Designing a minibinder against an archaeal ChsH2 zinc ribbon protein

The target is a ChsH2 rubredoxin-like zinc ribbon domain-containing protein from Archaea.

Target sequence: MRIGISGDKKWKKIIGSLCPSCGKVIVPPRAICGRCHTRMDERVTVSNRGTVNCFVVSPPVKKGEYNVLGMDPVEMGMAEEGEVLIPVYVQFDGSYSNVATTLENVDPKDVYIGMRVQAVWKEETEGALSDLEAVEPIKD

Starting binder: PSPLERELEVLAQEAERIAEGLPPLNLPPNAEQDLQRLANKIKKTWNRMKSAGRIPSDIHSRLKMLFFMVMLVHGAIEEQKRNQ

This is the structural model for those sequences.
Amino acid sequence: MRIGISGDKKWKKIIGSLCPSCGKVIVPPRAICGRCHTRMDERVTVSNRGTVNCFVVSPPVKKGEYNVLGMDPVEMGMAEEGEVLIPVYVQFDGSYSNVATTLENVDPKDVYIGMRVQAVWKEETEGALSDLEAVEPIKD
Amino acid sequence: PSPLERELEVLAQEAERIAEGLPPLNLPPNAEQDLQRLANKIKKTWNRMKSAGRIPSDIHSRLKMLFFMVMLVHGAIEEQKRNQ
């Protein structure tokens, strides 16, 4: 029996907004559908498993040498020197939209469009978008 | 929501509109110019927050997501150029 932590596992859910105009589920939840300009008041849960629809693999980043359109991730505190970044667009099962995050626990050479992934959560969750730390490949 | 949180939401909506062309290669003609403008705004926001001191974890996470979106769209634009 664990003292004081029995309830925290319930908060690890991917929540989207249901658009009443087009019927699509938008993740992360938003007040207004970007396509329909319709207010979205209903929240729904979608799967924490999804599919990689797009990805990029950076070289090992280096301060002052690697940037994207003038943004140096090491200077901006978004990566460590030598890190290989794997940003991904993930469509969680049940969602219409993609979520931008990072892919972890994989050799960069093994990444492919269509890869099945699952959410990786922060240790302390607060029911917010920032609770999603990354995604990782689903292992059989 | 704070003025900063509203600004980050506006940037996220702008990024999502640009990224609607992903994964297809039919990015709008202005996508590269729009992406450069977005990148400039993200960098300005980061600089203001760094100057103001400590960046809250949630805000930092939102800025990283914006940076990842820029990397993804930029990669798609470069791929599109290579295939013309």

All structures and binding outcomes here are computed, and none has been tested by experiment.

The first variant is Met69His, in the binder's third helix, where methionine rests against the target's Ala100. The prediction places it above the starting design. Histidine keeps that contact and also packs against and hydrogen bonds to the target's Tyr89, so a ring that can do both probably suits this spot. The variant becomes the running best.

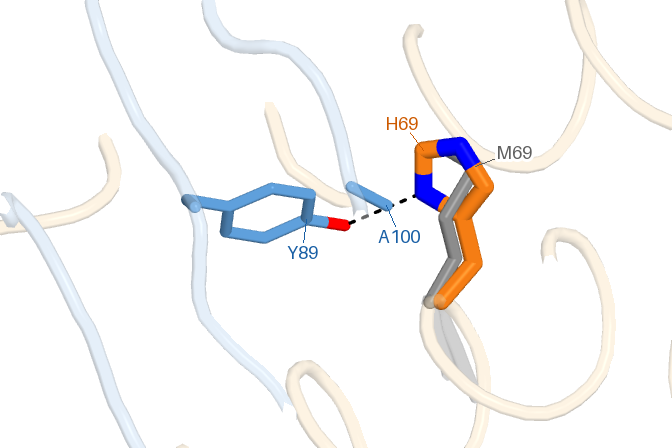
Met69His beside the target's Tyr89 and Ala100, with the old side chain in gray, the new one in orange and target residues in blue. Only one of the repeated predictions is pictured each time, with dashes for its possible hydrogen bonds; the text counts only contacts that most of the models share.

Asn40Asp changes a second-helix residue with no lasting target contact. Predicted binding is about the same. Aspartate finds no partner either, and the replacement is not kept.

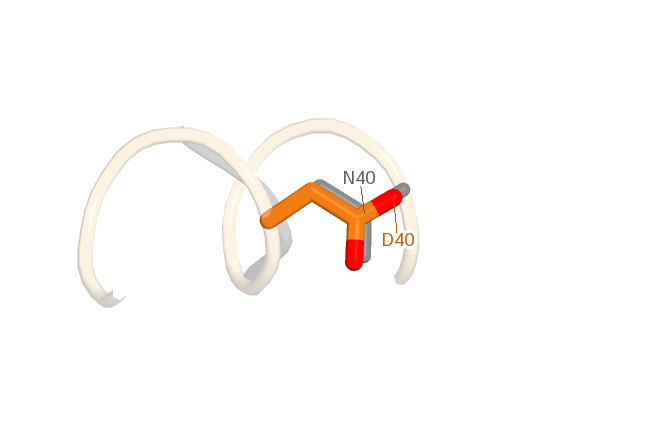
Asn40Asp, with no target residue near enough to draw.

Met65Arg replaces a third-helix methionine that leans on the target's Leu129. The computed verdict is that binding holds steady. Arginine packs against the target's Ala100 and Leu129 and hydrogen bonds to their backbones, but the cost of taking its charge out of water may cancel the gain. Met65 stays.

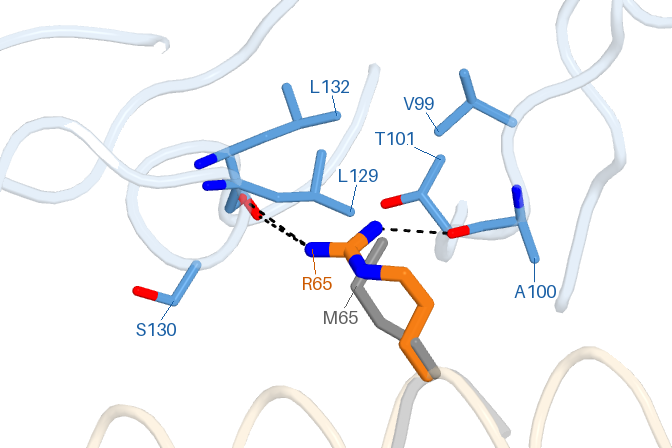
Met65Arg among the target's Ala100, Leu129 and Ser130.

Next comes Glu9Ala + Pro23Phe + Ile42Lys + Phe68Gln. Glu9 grazes the target's Arg30, Pro23 touches its Asn53, Ile42 its Met71, and Phe68 its Pro87, Thr101 and Thr102. This variant is predicted to bind less strongly than the running best. Ala9 makes no contact, while Phe23 extends to the target's Cys54, Tyr89 and Asn98. Lys42 brings a charge to the target's Met71, and Gln68 loses Thr102. Making those greasy contacts polar may be the cost, though neither replacement is tested alone. The set is dropped.

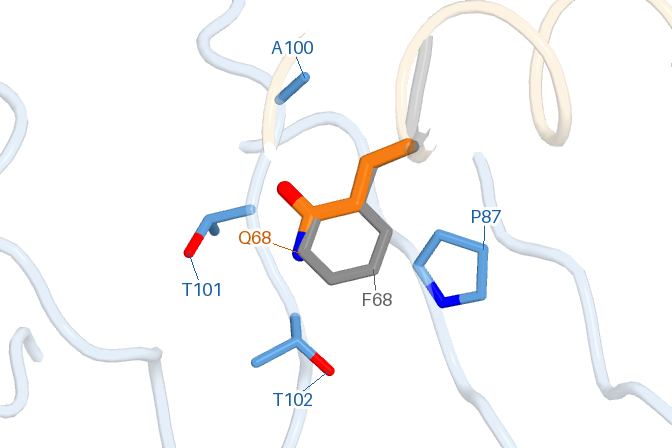
Phe68Gln near the target's Pro87, Thr101 and Thr102.

Glu20Ala shortens a first-helix side chain that has no regular partner on the target. In the model, it appears to leave binding unaffected. Alanine makes no contact either, and although the binder's Met65 now reaches the target's Ala100, Glu20 is retained.

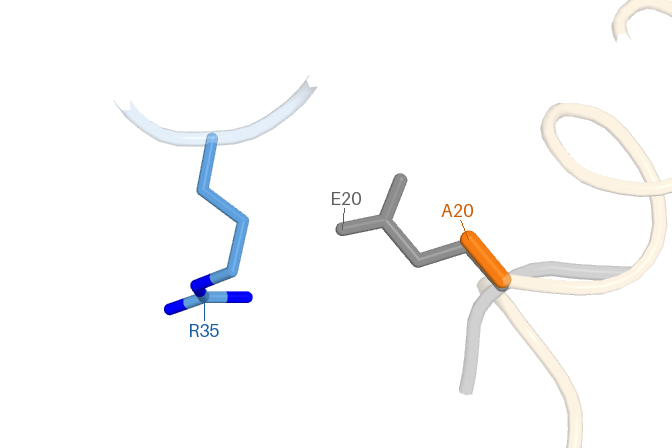
Glu20Ala near the target's Arg35.

In Pro23Asp + Gln33Glu + Asn40Asp + Asp58Gln, the loop residue Pro23 starts against the target's Asn53, while Gln33 and Asn40 have no stable contacts. Asp58, in the third helix, hydrogen bonds to the target's Ser130 but lies near its negatively charged Glu126. Our model suggests that the combination enhances recognition of the target.

Asp23 only brushes the target's Tyr89, and the other new side chains make no lasting contact. Their neighbors rearrange, however. The binder's Pro24 settles on the target's Cys54 and Tyr89, while Ala19 and Leu22 lose their packing on Tyr89. At the target's Arg30, a contact from the binder's Glu20 replaces a salt bridge from Glu16. The reseated loop and relief of the repulsion at position 58 are both plausible causes, but no single replacement can be credited. This becomes the running best.

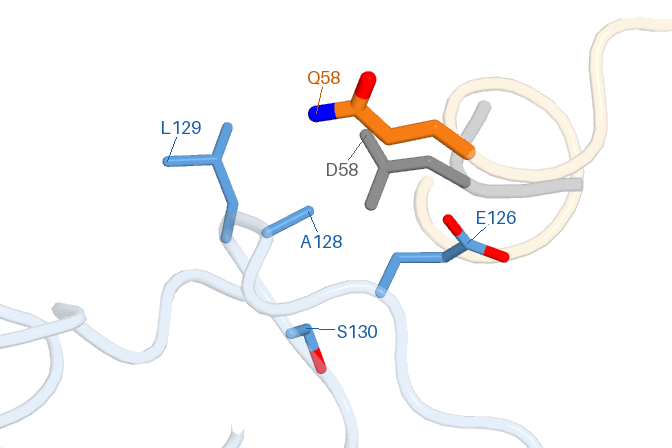
Asp58Gln near the target's Glu126 and Ser130.

Leu35Ile + Arg62Tyr + Lys64Leu + Phe67Val spans the second and third helices. Leu35 touches the target's Leu69 and Lys64 its Met78, Arg62 has no firm contact, and Phe67 nestles among the target's Val68, Met71, Pro73 and Met78. The prediction puts this variant far below the running best. Ile35 and Leu64 keep their partners and Tyr62 reaches the target's Ile3 and Leu129, but Val67 retains only Met71. The binder's Pro24 also loses its seat. Underfilling the hydrophobic pocket around position 67 is a likely contributor, and the set is discarded.

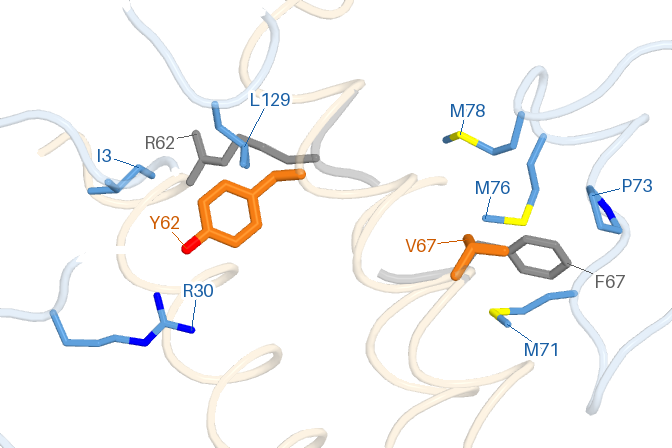
Phe67Val and Arg62Tyr with the target's Ile3, Met71, Pro73, Met78 and Leu129.

Phe68Tyr adds a hydroxyl to the ring lying on the target's Pro87, Thr101 and Thr102. The binder is expected to bind much as before. Tyrosine keeps the same partners, suggesting that the shared ring does the work. A salt bridge appears between the binder's Lys50 and the target's Glu75 without evident benefit, and Phe68 remains.

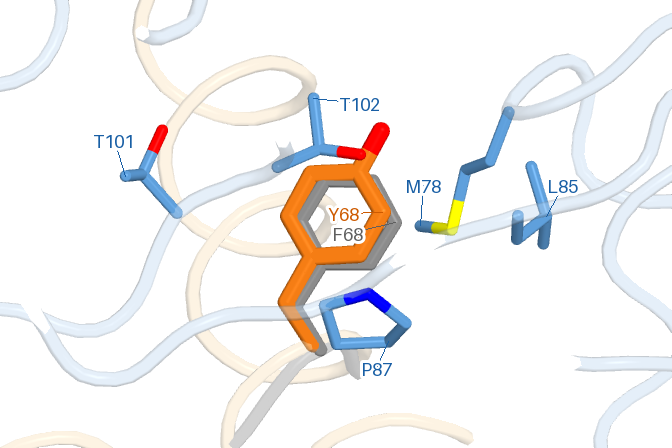
Phe68Tyr against the target's Pro87, Thr101 and Thr102.

The next variant is Glu20Lys + Leu22Met + Gln58Arg + Leu63Arg. Glu20 contacts the target's Arg30, Leu22 and Leu63 skim its Tyr89 and Met78 respectively, and Gln58 has no steady partner. Computed binding worsens sharply. Met22 packs on Tyr89, Arg63 packs on Met78 and bonds to the target's Met76 backbone, and Arg58 just reaches its Glu126 and Ser130. But Lys20 leaves Arg30, perhaps repelled, and the binder's Pro24 and Leu25 lose contacts. That loop disruption may outweigh the gains. Nothing is carried forward.

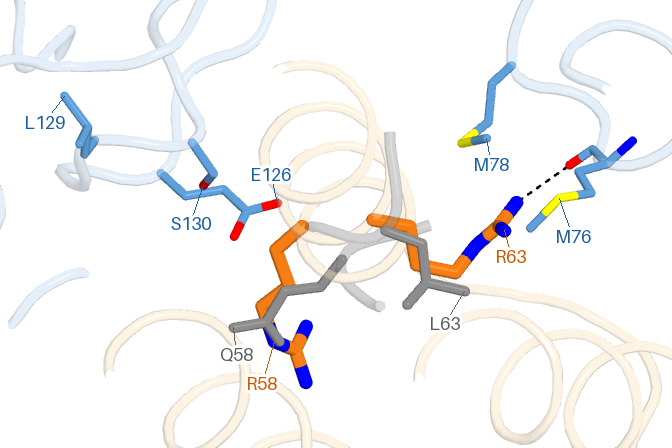
Gln58Arg and Leu63Arg near the target's Met76, Met78, Glu126 and Ser130.

Pro24Trp replaces the loop proline seated on the target's Cys54 and Tyr89. This variant is predicted to bind more weakly than the running best. Tryptophan makes no lasting contact, and the binder's neighboring Leu25 comes away from the target's Asn53 and Cys54. Proline's compact, rigid ring may be what holds the loop in place, and it stays.

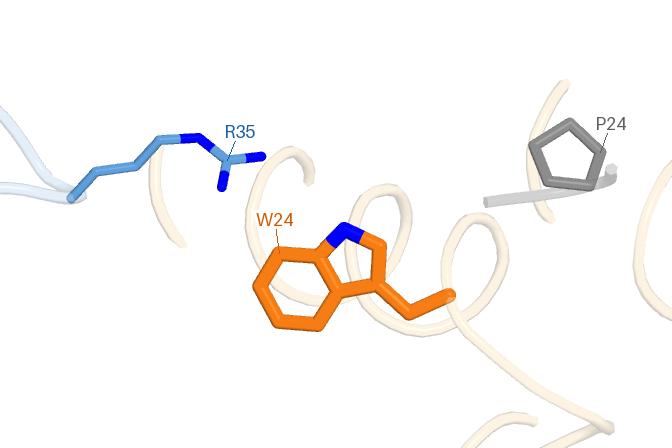
Pro24Trp near the target's Arg35, with the old binder overlaid on the new pose.

Pro24Asp puts a small, charged residue at that same contact with Cys54 and Tyr89. As modeled, it impairs binding. Aspartate also fails to engage the target, and Leu25 loses the same partners. In both variants the binder's Glu16 and Ala19 regain their earlier contacts without making up the loss. Such different side chains giving the same result points to the missing proline as the cause, so Pro24 is kept.

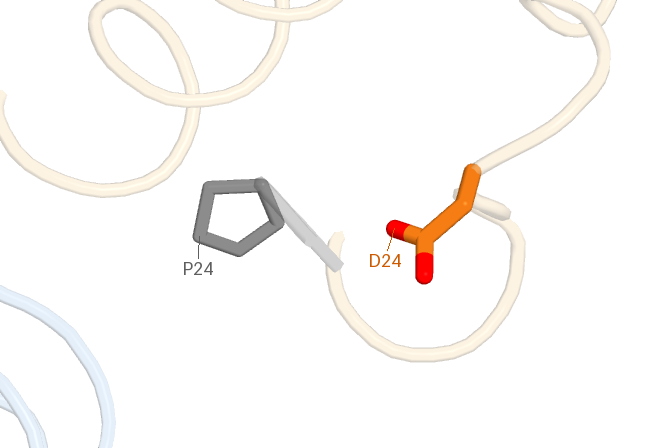
Pro24Asp, with the old binder overlaid on the new pose and no target residue near enough to draw.

Met71Ala trims the binder's own Met71, a third-helix residue touching the target's Leu85 and Pro87. Our model suggests little effect on recognition. Alanine keeps Pro87 and gives up Leu85, while the binder's Lys64 gains a salt bridge to the target's Glu133. Either the long side chain contributes little or its loss is offset. The running best is unchanged.

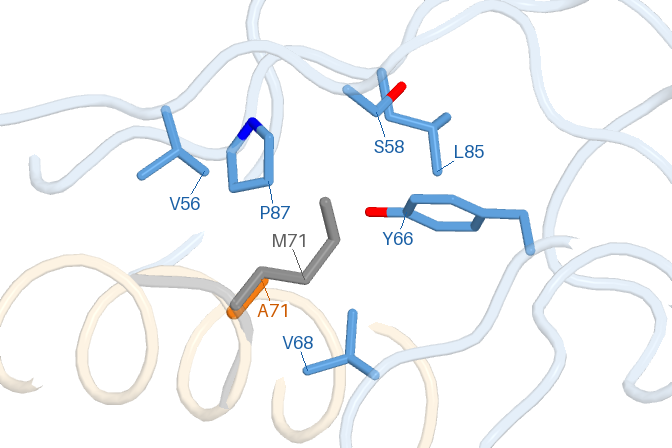
Met71Ala near the target's Leu85 and Pro87.

Trp46Tyr swaps the second-helix ring that rests on the target's Met76. The prediction places it level with the running best. Tyrosine preserves that packing and hydrogen bonds to the backbone of the target's Glu75. Either aromatic seems adequate for covering the methionine, and Trp46 stays.

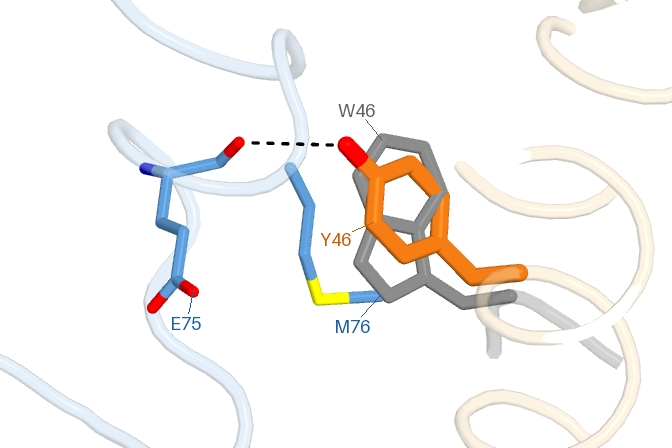
Trp46Tyr beside the target's Glu75 and Met76.

Leu25Asn + Ile42Trp + Phe68Tyr + Leu72Ile alters the loop and two helices. On the target, Leu25 covers Asn53, Cys54 and Tyr89, Ile42 meets Met71, and Phe68 lies on Pro87, Thr101 and Thr102. Leu72 fits among the strand residues Cys54, Phe55, Pro87, Val88, Tyr89 and Ala100. The replacements are predicted to make binding far worse.

Trp42 spreads onto the target's Met76 and Met78, and Tyr68 adds Ala100, but Asn25 detaches and Ile72 loses Phe55 and Ala100. Since Phe68Tyr alone is neutral, suspicion falls on the others: lost leucine packing, or possibly crowding by tryptophan. The set is not adopted.

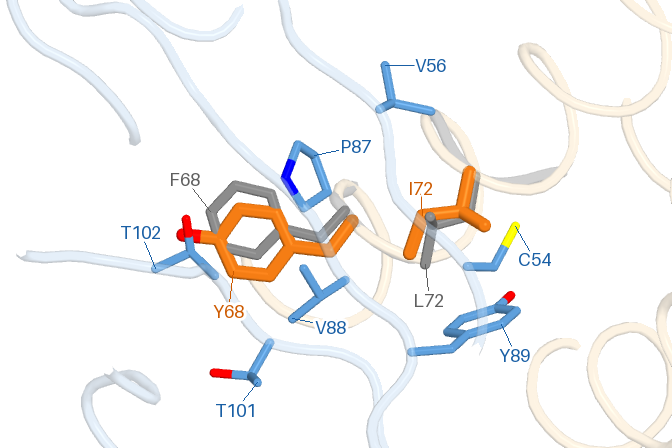
Leu72Ile and Phe68Tyr against the target's Cys54, Pro87, Tyr89 and Thr102.

In Asp23Phe + Gln36Val + Ala39Gly + Leu72Arg, Asp23 and Gln36 start in slight contact with the target's Tyr89 and Leu69 respectively. Ala39 packs against its Leu69 and Met71, and Leu72 fills the hollow on its strands. The computed verdict is a large drop in binding. Phe23 packs on the target's Asn53 and Tyr89, but the binder's Pro24 is displaced. Val36 still only grazes Leu69, Gly39 keeps just a trace of contact, and Arg72 loses the target's Cys54, Phe55 and Ala100. A charge in that nonpolar hollow is probably costly, and glycine may also loosen the second helix. None is kept.

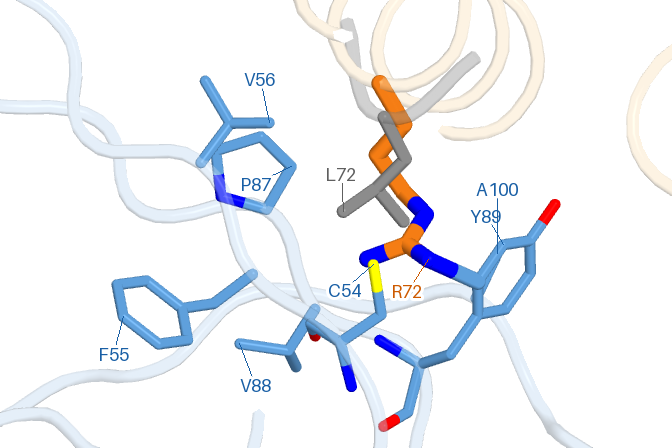
Leu72Arg among the target's Cys54, Phe55, Pro87, Val88, Tyr89 and Ala100.

Lys64Gln removes the charge from a third-helix side chain lying along the target's Met78. The variant is expected to bind about as strongly as the running best. Glutamine keeps the packing and adds a hydrogen bond to the Met78 backbone, so the charge seems dispensable. Lys64 stays.

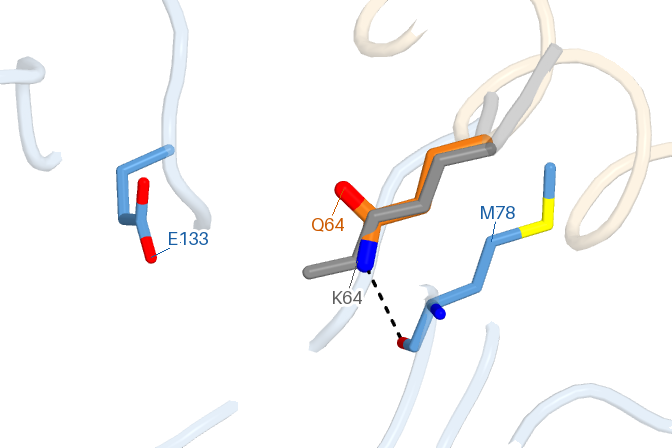
Lys64Gln near the target's Met78 and Glu133.

The best design overall carries Pro23Asp + Gln33Glu + Asn40Asp + Asp58Gln + Met69His. It is predicted to bind far better than the starting design, with a confidently modeled interface.

Final binder: PSPLERELEVLAQEAERIAEGLDPLNLPPNAEEDLQRLADKIKKTWNRMKSAGRIPSQIHSRLKMLFFHVMLVHGAIEEQKRNQ

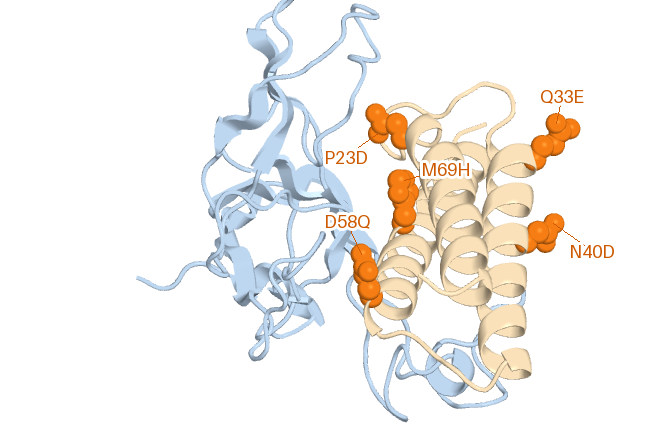
The final complex, with the target in pale blue, the binder in pale orange and side chains that differ from the start as orange spheres.

The predictions favor a closely fitted, mostly hydrophobic interface. The binder's Leu72 fills the hollow around the target's Phe55, Pro87 and Tyr89, with Pro24 and Leu25 alongside on Cys54 and Tyr89. Phe67 fills the pocket lined by the target's Val68, Met71, Pro73 and Met78, and the binder's Leu35, Ala39 and Ile42 cover the target's Leu69 and Met71. Either tested aromatic serves at binder positions 46 and 68. Histidine is preferred to methionine at 69, although its hydrogen bond to the target's Tyr89 does not persist in the final model.

The clearest thing to avoid is replacing Pro24. The predictions also discourage shrinking Phe67, altering Leu72, putting polar residues at binder positions 25, 42 or 68, and leaving a negative charge near the target's Glu126, though that evidence comes from combined replacements. Binder positions 64, 65 and 71 tolerate the single replacements tried, and extra hydrogen bonds from positions 46, 64 and 65 bring no predicted gain.